User: The target is a GRF-type domain-containing protein from Asteraceae, possibly just one domain of it, and the binder is an antibody Fv.

Target sequence: MYIPRICKCGLPTVLRTSWTATNPGRRFHCCSKPEQDSCGFNGFYDPPMCPRSVQIIPGLLRNINQVQEVATNNEKELQRSRIFYYSVGWCLECISC

Starting heavy and light chains: VH: EVQLVQSGAEVKKPGSSVKVSCKASGYSLLPSEIHWVRQAPGQGLEWIGEIDTITGIGKYNQKFKDRATLTVDKSTSTAYMELSSLRSEDTAVYYCARSIGDTPDKYLDVWGQGTLVTVSS VL: DIQMTQSPSSVSASVGDRVTITCKASQSIGNELAWYQQKPGKSPKLLIYKGGNRASGVPSRFSDSGSGTDFTLTISSLQPEDFATYFCQQYFDSPLTFGGGTKVEIK

Folding the sequences together gives this model.
């Protein structure tokens, strides 16, 4: 259950997620105003990170990014192969005419 | 607009220590990291480490972990880098630079003006 | 540590020329690469990050391409103010590492 704080500006805070090296995935209270007018950081919502989690999370993010990159490249290669296959088939049909 | 203003140039003897300050002004109050990067004369850039501006917990390039200490004073919005056991090859311009902490991406969007540290007998 | 190899080390070009700078990583870094411009006596300035994202105020003549291990920075029409040294930086893994730089000289 999220209970917002009241920011210095009088507005209720919103939750945002930190991705710093020592607080990866830790949520904090933040001013709801746009950044140029924002009062900014208003305290952590989540408790201090378990040291094990701080150690592991950056590696998991790297693995996720690598898997996503491979998947994206595989989709592009499959699409190129399908285009090439259909192009060759189309050319063979034209020649036989 | 965030600006990083560093302390002035220093001349140090071998074996001594230097402490460079980096004061943020116009600071975004979002979680962020201050990185320290050095550049020897006519050379490329070398990363020393980073510090979380909220918790004050740092991570270091293994090359520097025994000699470098990164700290933050939240009350003054000032980050510090101390490098001990100085040698002549530590002569360089030392930069502080910021990465935004609301993404895991460590690109450095704001840089200080640099602090020349000269180590000579 | 991920090594970043930049080429060429320097280039001489005229105003209006297309300039291409390459950066090669010793292992795949996805698209987690940034480009910086450094003018003599000044600190680096962020140009591009995360595959095609230009920093605020960076002219559209600066673009990048590549992913994985091979990356390029292109200046489509070189201007007098583009005389500088350019660095790539990977942020895929700690420690952060930089390329050796490419000095662009305008004739």
């Amino acid at each position: 259950m999220y209970i917002p704080r009241i920011c210095k500006c009088g507005l209720p805070t919103v939750l945002r997620t930190s991705w710093t090296a020592t607080n990866p995935g830790r949520r904090f209270h933040c001013c709801s105003k746009p950044e140029q007018d924002s009062c900014g950081f208003n305290g952590f919502y989540d408790p201090p990170m378990c040291p094990r989690s701080v150690q592991i999370i950056p590696g998991l993010l790297r693995n996720i990014n690598q898997v996503q990159e491979v998947a994206t490249n595989n989709e592009k290669e499959l699409q190129r192969s399908r285009i090439f296959y259909y192009s060759v088939g189309w050319c063979l049909e034209c020649i036989s005419c | 607009e965030v600006q990083l203003v560093q302390s002035g140039a220093e001349v140090k003897k071998p074996g001594s220590s230097v402490k460079v300050s980096c004061k943020a002004s116009g600071y975004s109050l979002l979680p962020s990291e201050i990185h320290w990067v050095r550049q020897a004369p006519g050379q490329g850039l070398e990363w020393i480490g980073e510090i979380d501006t909220i918790t004050g917990i740092g991570k270091y390039n293994q090359k520097f972990k025994d000699r470098a200490t990164l700290t933050v004073d939240k009350s003054t919005s000032t980050a510090y880098m101390e490098l001990s056991s100085l040698r002549s090859e530590d002569t360089a311009v030392y930069y502080c630079a910021r990465s935004i902490g609301d993404t895991p991406d460590k690109y450095l969007d704001v840089w200080g003006q640099g602090t020349l540290v000269t180590v000579s007998s | 540590d991920i090594q970043m190899t930049q080429s060429p080390s320097s280039v001489s070009a005229s105003v209006g020329d297309r300039v291409t700078i390459t950066c090669k990583a010793s292992q795949s870094i996805g698209n987690e690469l940034a480009w910086y411009q450094q003018k003599p006596g000044k600190s680096p300035k962020l140009l591009i990050y995360k595959g095609g994202n230009r920093a605020s105020g960076v002219p559209s003549r600066f673009s990048d391409s590549g992913s994985g291990t091979d990356f390029t920075l292109t200046i489509s029409s070189l201007q007098p103010e583009d005389f500088a040294t350019y660095f790539c930086q990977q942020y895929f893994d700690s420690p952060l590492t930089f390329g050796g730089g490419t000095k662009v000289e305008i004739k």

Where is the site?

Model: Every structure and effect described here is computed, not measured. The heavy chain covers the target's strands and loops, including a largely polar stretch from R16 to N23 and the aromatic F28, F41 and F44. The light chain meets a helical surface bearing target R62, N65, Q66 and E69. Numbering is sequential along each chain, not by an antibody scheme.

User: Call the best design so far the template. Does heavy L30->K retain, exceed or fall short of its binding?

Model: It is predicted to fall short, so the template stays. The leucine, in CDR-H1, only grazes target R16, C30, E35, G40 and F41. With lysine, the antibody cannot be placed reliably, so repulsion from target R16 is only a possible cause.

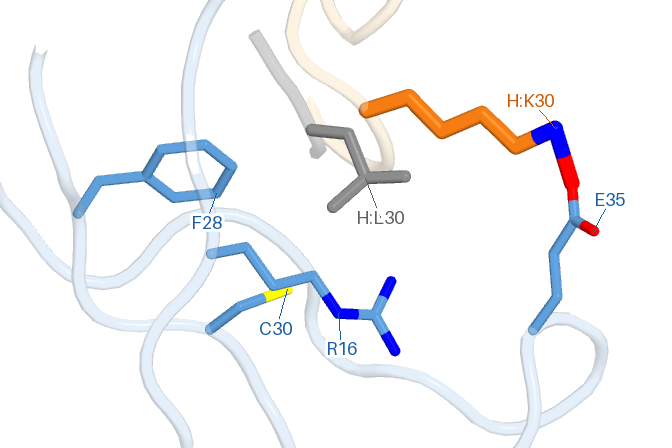
Heavy L30->K, with the old side chain in gray, the new one in orange and target R16, F28, C30 and E35 in blue. Each close-up shows one of several predicted models, with close polar atoms joined by dashes; a bond that most other predictions lack is treated as absent in the text.

User: Would heavy L30->N improve, impair or maintain binding?

Model: It likely maintains predicted binding, and the template keeps leucine. Asparagine brushes much the same patch, including target R16, C30 and F41, which suggests that this loose contact does not require a hydrophobic side chain.

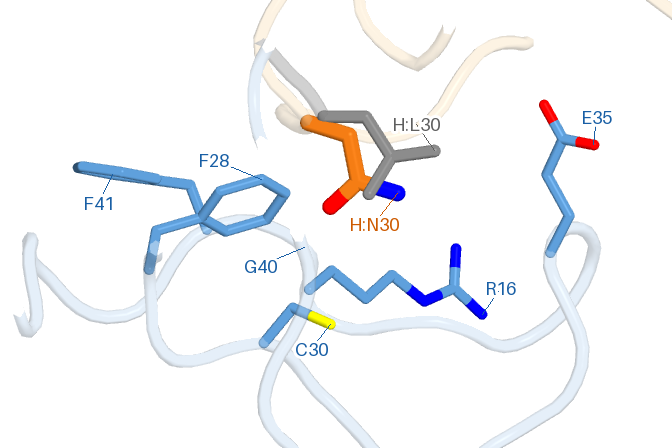
Heavy L30->N beside target R16, F28, C30, E35, G40 and F41.

User: How does heavy T55->D affect the bound state?

Model: The modelled bound state is stabilised, and this becomes the template. Threonine in CDR-H2 rests against target F44, whereas aspartate hydrogen-bonds to target T22 and N23. Its carboxylate probably suits their hydroxyl and amide donors well enough to outweigh the lost packing.

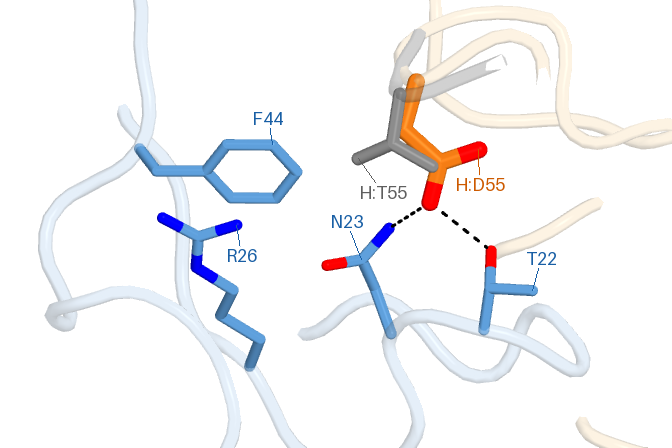
Heavy T55->D with target T22, N23, R26 and F44.

User: Does heavy L29->F together with light D93->N make a better binder?

Model: No, it is predicted to be a poorer one, and neither mutation is kept. Heavy L29 has a backbone hydrogen bond to target F41, a residue the phenylalanine hardly reaches. Light N93 still lies against target R62, but a hydrogen bond replaces the aspartate's salt bridge. Either loss could be responsible.

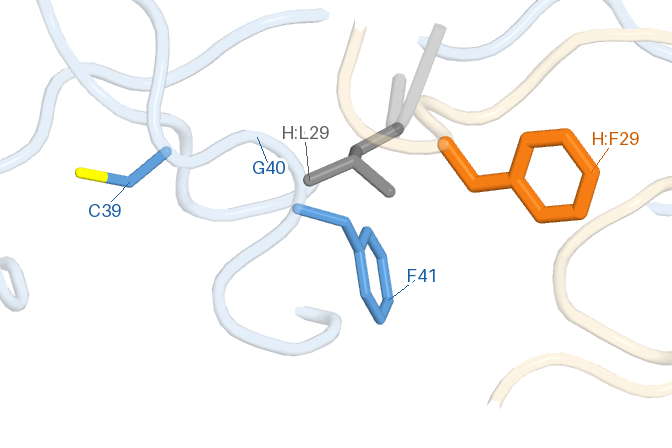
Heavy L29->F near target C39, G40 and F41.

User: Does binding get worse or better with heavy G101->R plus light G30->A?

Model: Better, by prediction, and both join the template. In CDR-H3, arginine gives up glycine's backbone hydrogen bond to target W19 and forms a salt bridge with target E35, though it approaches the positive target R16. Light G30 only skims target E69, while alanine's methyl sits against both N65 and E69. Heavy S28, L30 and P31 also gain contacts. This round cannot divide the credit between the mutations.

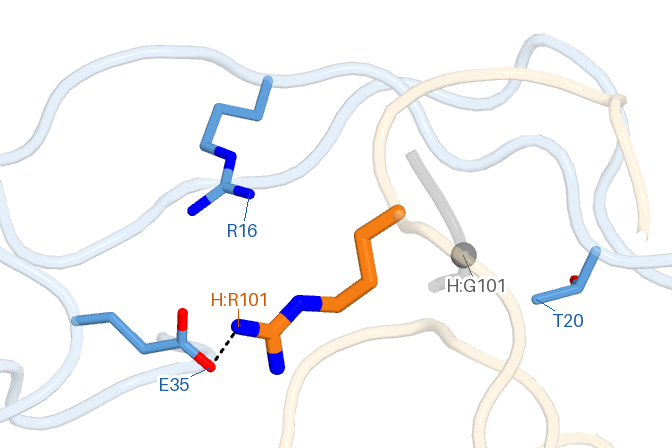
Heavy G101->R with target R16, T20 and E35.

User: Does heavy D52->E with heavy R101->G retain, exceed or fall short of the template's binding?

Model: It is expected to retain it, and the template is unchanged. The longer glutamate stays against target T20 but loses aspartate's hydrogen bonds to T20, T22 and N23. Glycine trades the target E35 salt bridge for the backbone bond to W19, and the recent CDR-H1 gains disappear. These contacts do not explain the even result. Heavy R101 may matter little here, or the mutations may offset each other.

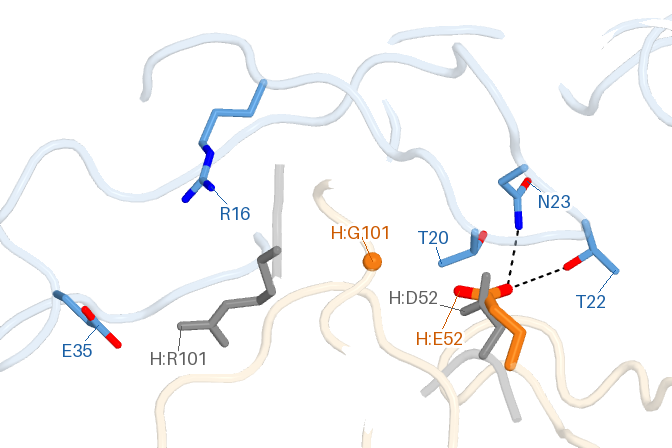
Heavy D52->E and heavy R101->G with target R16, T20, T22, N23 and E35.

User: What is your estimate for light S28->Q?

Model: It likely maintains modelled binding and is not adopted. Serine hydrogen-bonds to target Q66, which glutamine scarcely contacts. A new hydrogen bond from light N31 to target E69 may compensate.

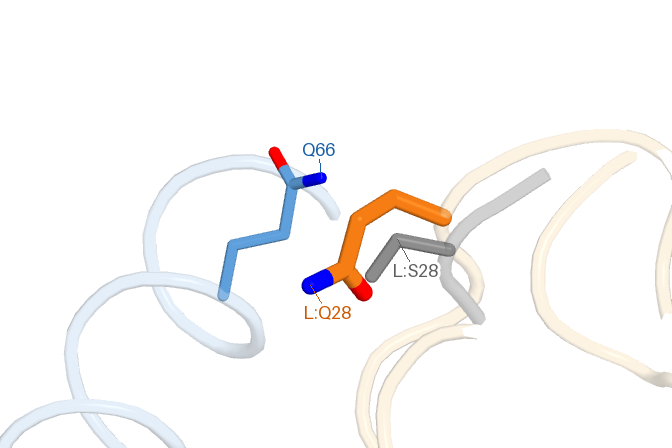
Light S28->Q beside target Q66.

User: How would you characterise the impact of heavy G26->K?

Model: The computed bound state is about as stable as before, so glycine stays. It sits at the fringe of target E35 and Q36, and lysine finds no lasting partner. Elsewhere, heavy R101 gains contacts with target S18 and W19 while CDR-H1 loses some, perhaps an even exchange.

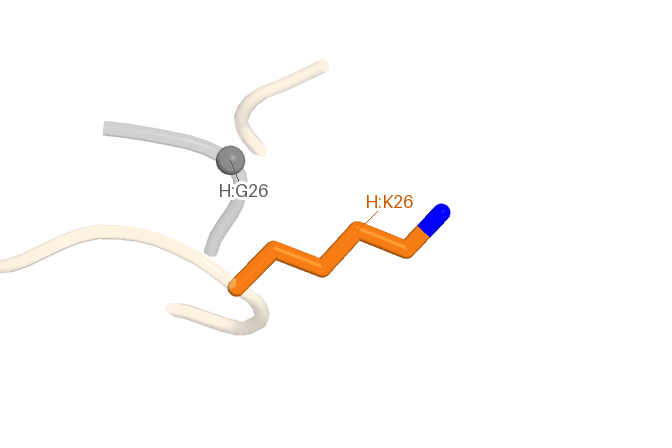
Heavy G26->K, with no target residue close enough to be drawn.

User: Is the heavy I54->Y version a better binder than the template?

Model: No, they are predicted to be on par, and isoleucine remains. Both side chains lie against target F41 and F44. This aromatic patch seems to accept either an aliphatic or an aromatic partner, with no evident reward for extra size.

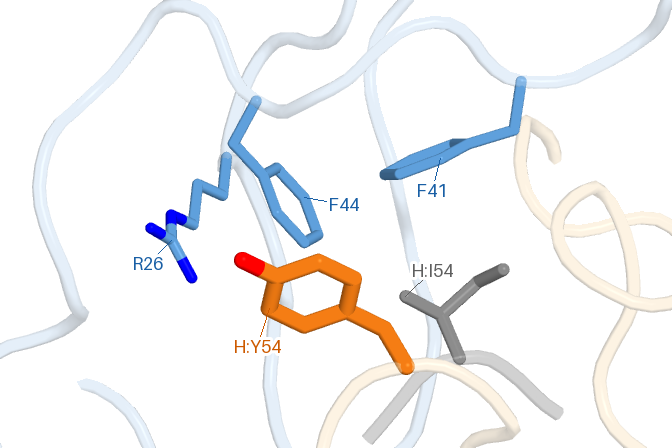
Heavy I54->Y with target R26, F41 and F44.

User: Is binding worse or better with heavy R98->Q?

Model: Most likely neither, according to the prediction, and the template stands. Arginine forms a salt bridge with target E35, while glutamine makes no persistent contact. The bridge may be worth little, as is common near solvent, or a new hydrogen bond from heavy K106 to the target W19 backbone may make up for it.

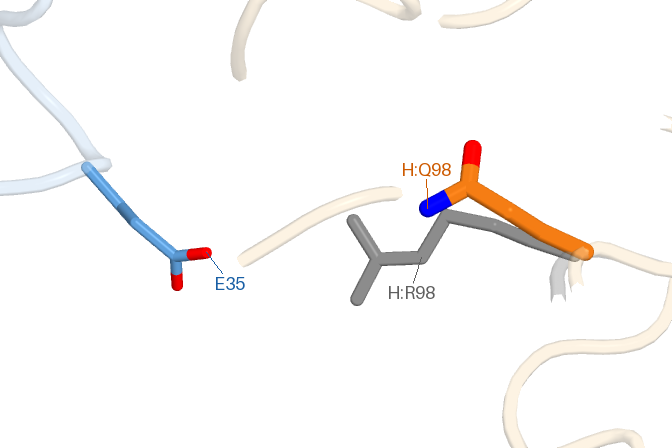
Heavy R98->Q beside target E35.

User: Does light A30->K match, exceed or fall short of the template?

Model: Its predicted binding falls short, so alanine stays. Alanine fits against target N65 and E69, whereas lysine hydrogen-bonds to target N63 and leans on Q66. Heavy Y27, S28 and L30 also lose contacts, suggesting that the long side chain shifts how the whole antibody sits.

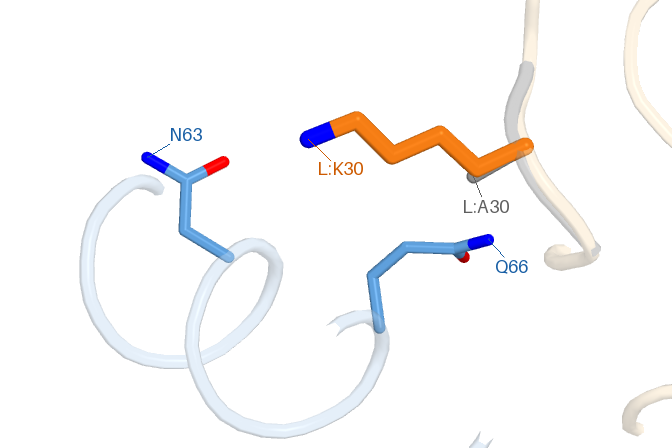
Light A30->K with target N63 and Q66, the old binder superimposed on the new pose.

User: Would heavy P31->M improve, impair or maintain binding?

Model: It is predicted to improve binding greatly, and it enters the template. Proline contacts target S18, F28, F41 and F44. Methionine keeps F28 and F41 and reaches target C30 and G40, so its flexible, nonpolar chain plausibly fills this patch better. Heavy R101 also leaves the like charge of target R16 and hydrogen-bonds to S18 and the W19 backbone, so part of the gain may be indirect.

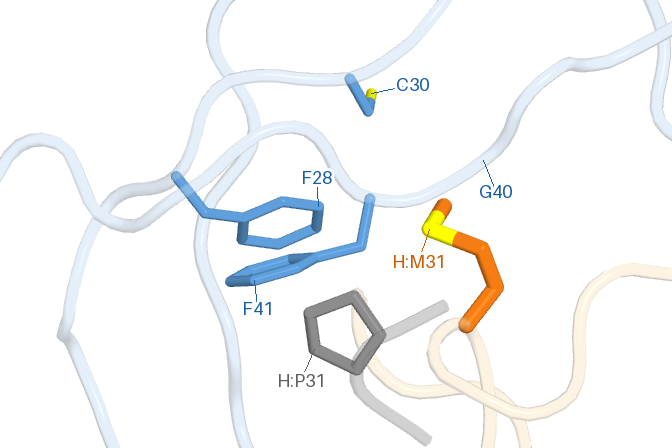
Heavy P31->M with target F28, C30, G40 and F41, the old binder superimposed on the new pose.

User: What does heavy R101->Y do to the bound state?

Model: The modelled bound state is strongly destabilised, and arginine is kept. Tyrosine preserves the packing against target S18, T20 and F28 and the backbone bond to W19. However, the hydrogen bond to S18 goes, as does the packing of heavy D102 against target R16. These changes only partly explain so large a drop. Since glycine is tolerated in an earlier paired round, a bulky, rigid ring may be more of a problem than the missing charge.

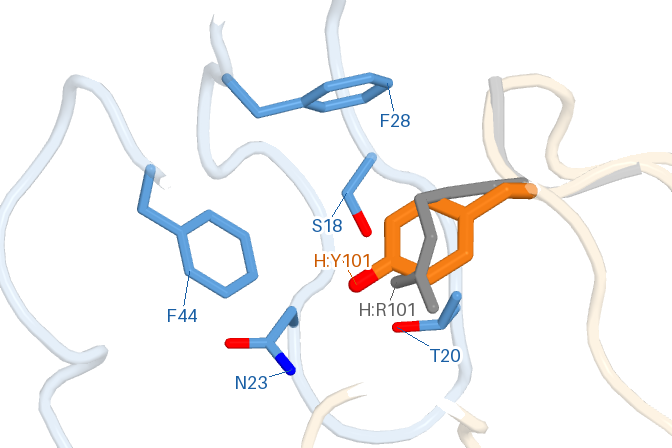
Heavy R101->Y with target S18, T20, N23, F28 and F44.

User: Does heavy S28->V give a better binder?

Model: No, the two are on par in predicted binding, so serine stays. It lightly touches target C39, G40 and F41, while valine settles against G40. That small nonpolar contact apparently adds little.

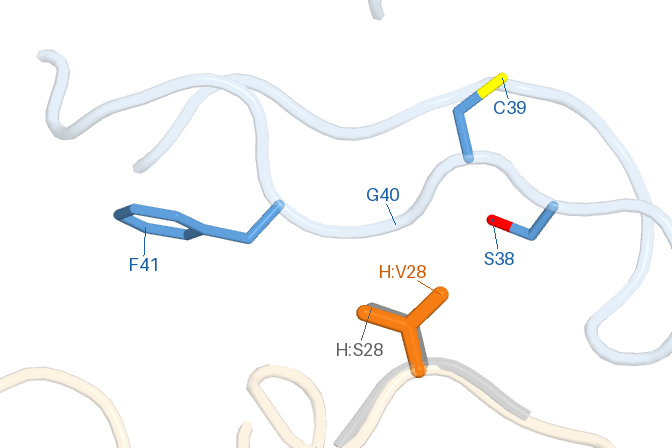
Heavy S28->V near target S38, C39, G40 and F41.

User: Does binding get worse or better with heavy D55->W and light S28->E?

Model: It is expected to get much worse, and neither is kept. In the template, heavy D55 hydrogen-bonds to target T22 and N23, and light S28 to target Q66. The variant has no dependable modelled arrangement, so its contacts are unknown. Tryptophan cannot reproduce the carboxylate's bonds, and glutamate might be repelled by target E69. The tolerance for glutamine at light 28 points toward the tryptophan, but this round isolates neither.

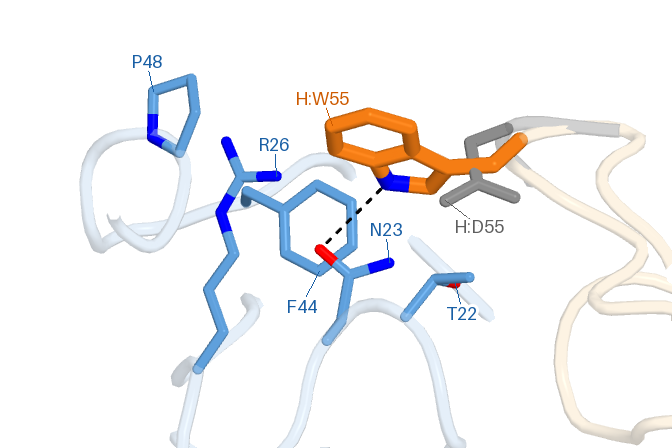
Heavy D55->W with target T22, N23, R26, F44 and P48.

User: Which design ranks best overall?

Model: The template carrying heavy P31->M, T55->D and G101->R with light G30->A. Its predicted binding is far better than the starting design's, and its interface is modelled with confidence.

Final sequences: VH: EVQLVQSGAEVKKPGSSVKVSCKASGYSLLMSEIHWVRQAPGQGLEWIGEIDTIDGIGKYNQKFKDRATLTVDKSTSTAYMELSSLRSEDTAVYYCARSIRDTPDKYLDVWGQGTLVTVSS VL: DIQMTQSPSSVSASVGDRVTITCKASQSIANELAWYQQKPGKSPKLLIYKGGNRASGVPSRFSDSGSGTDFTLTISSLQPEDFATYFCQQYFDSPLTFGGGTKVEIK

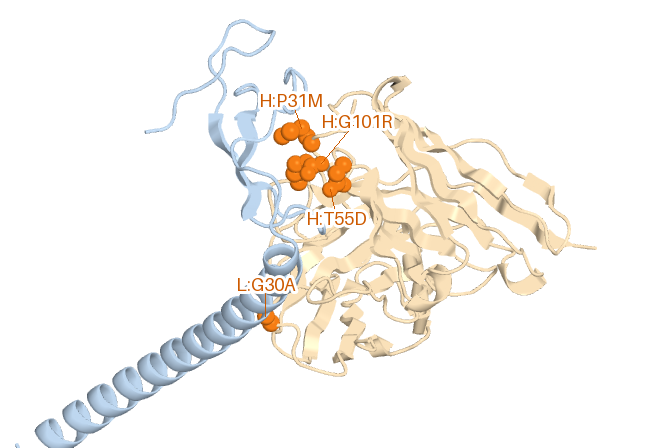
The whole final complex, with the target in pale blue, the binder in pale orange and side chains that differ from the start as orange spheres.

User: What does this target want from a binder?

Model: The predictions favor a flexible hydrophobic side chain at heavy 31, against target F28, C30 and F41, and a small hydrogen-bond acceptor at heavy 55, facing target T22 and N23. Methionine and aspartate, respectively, are each supported by a single mutation. Arginine at heavy 101, beside target S18 and W19, and alanine at light 30, against target N65 and E69, are favored as a pair.

Around these, the modelled interface rests on heavy D52 bonding to the target's T20 to N23 loop, isoleucine or tyrosine at heavy 54 covering target F41 and F44, and light F92 lying against target R62 and Q66. The acidic heavy D102 and light D93 pair with target R16 and R62, respectively. Heavy 26, 28 and 98 appear indifferent to the replacements tried.

The predictions disfavor lysine at heavy 30 or light 30 and, strongly, tyrosine at heavy 101. They also argue against combining heavy F29 with light N93, and especially heavy W55 with light E28.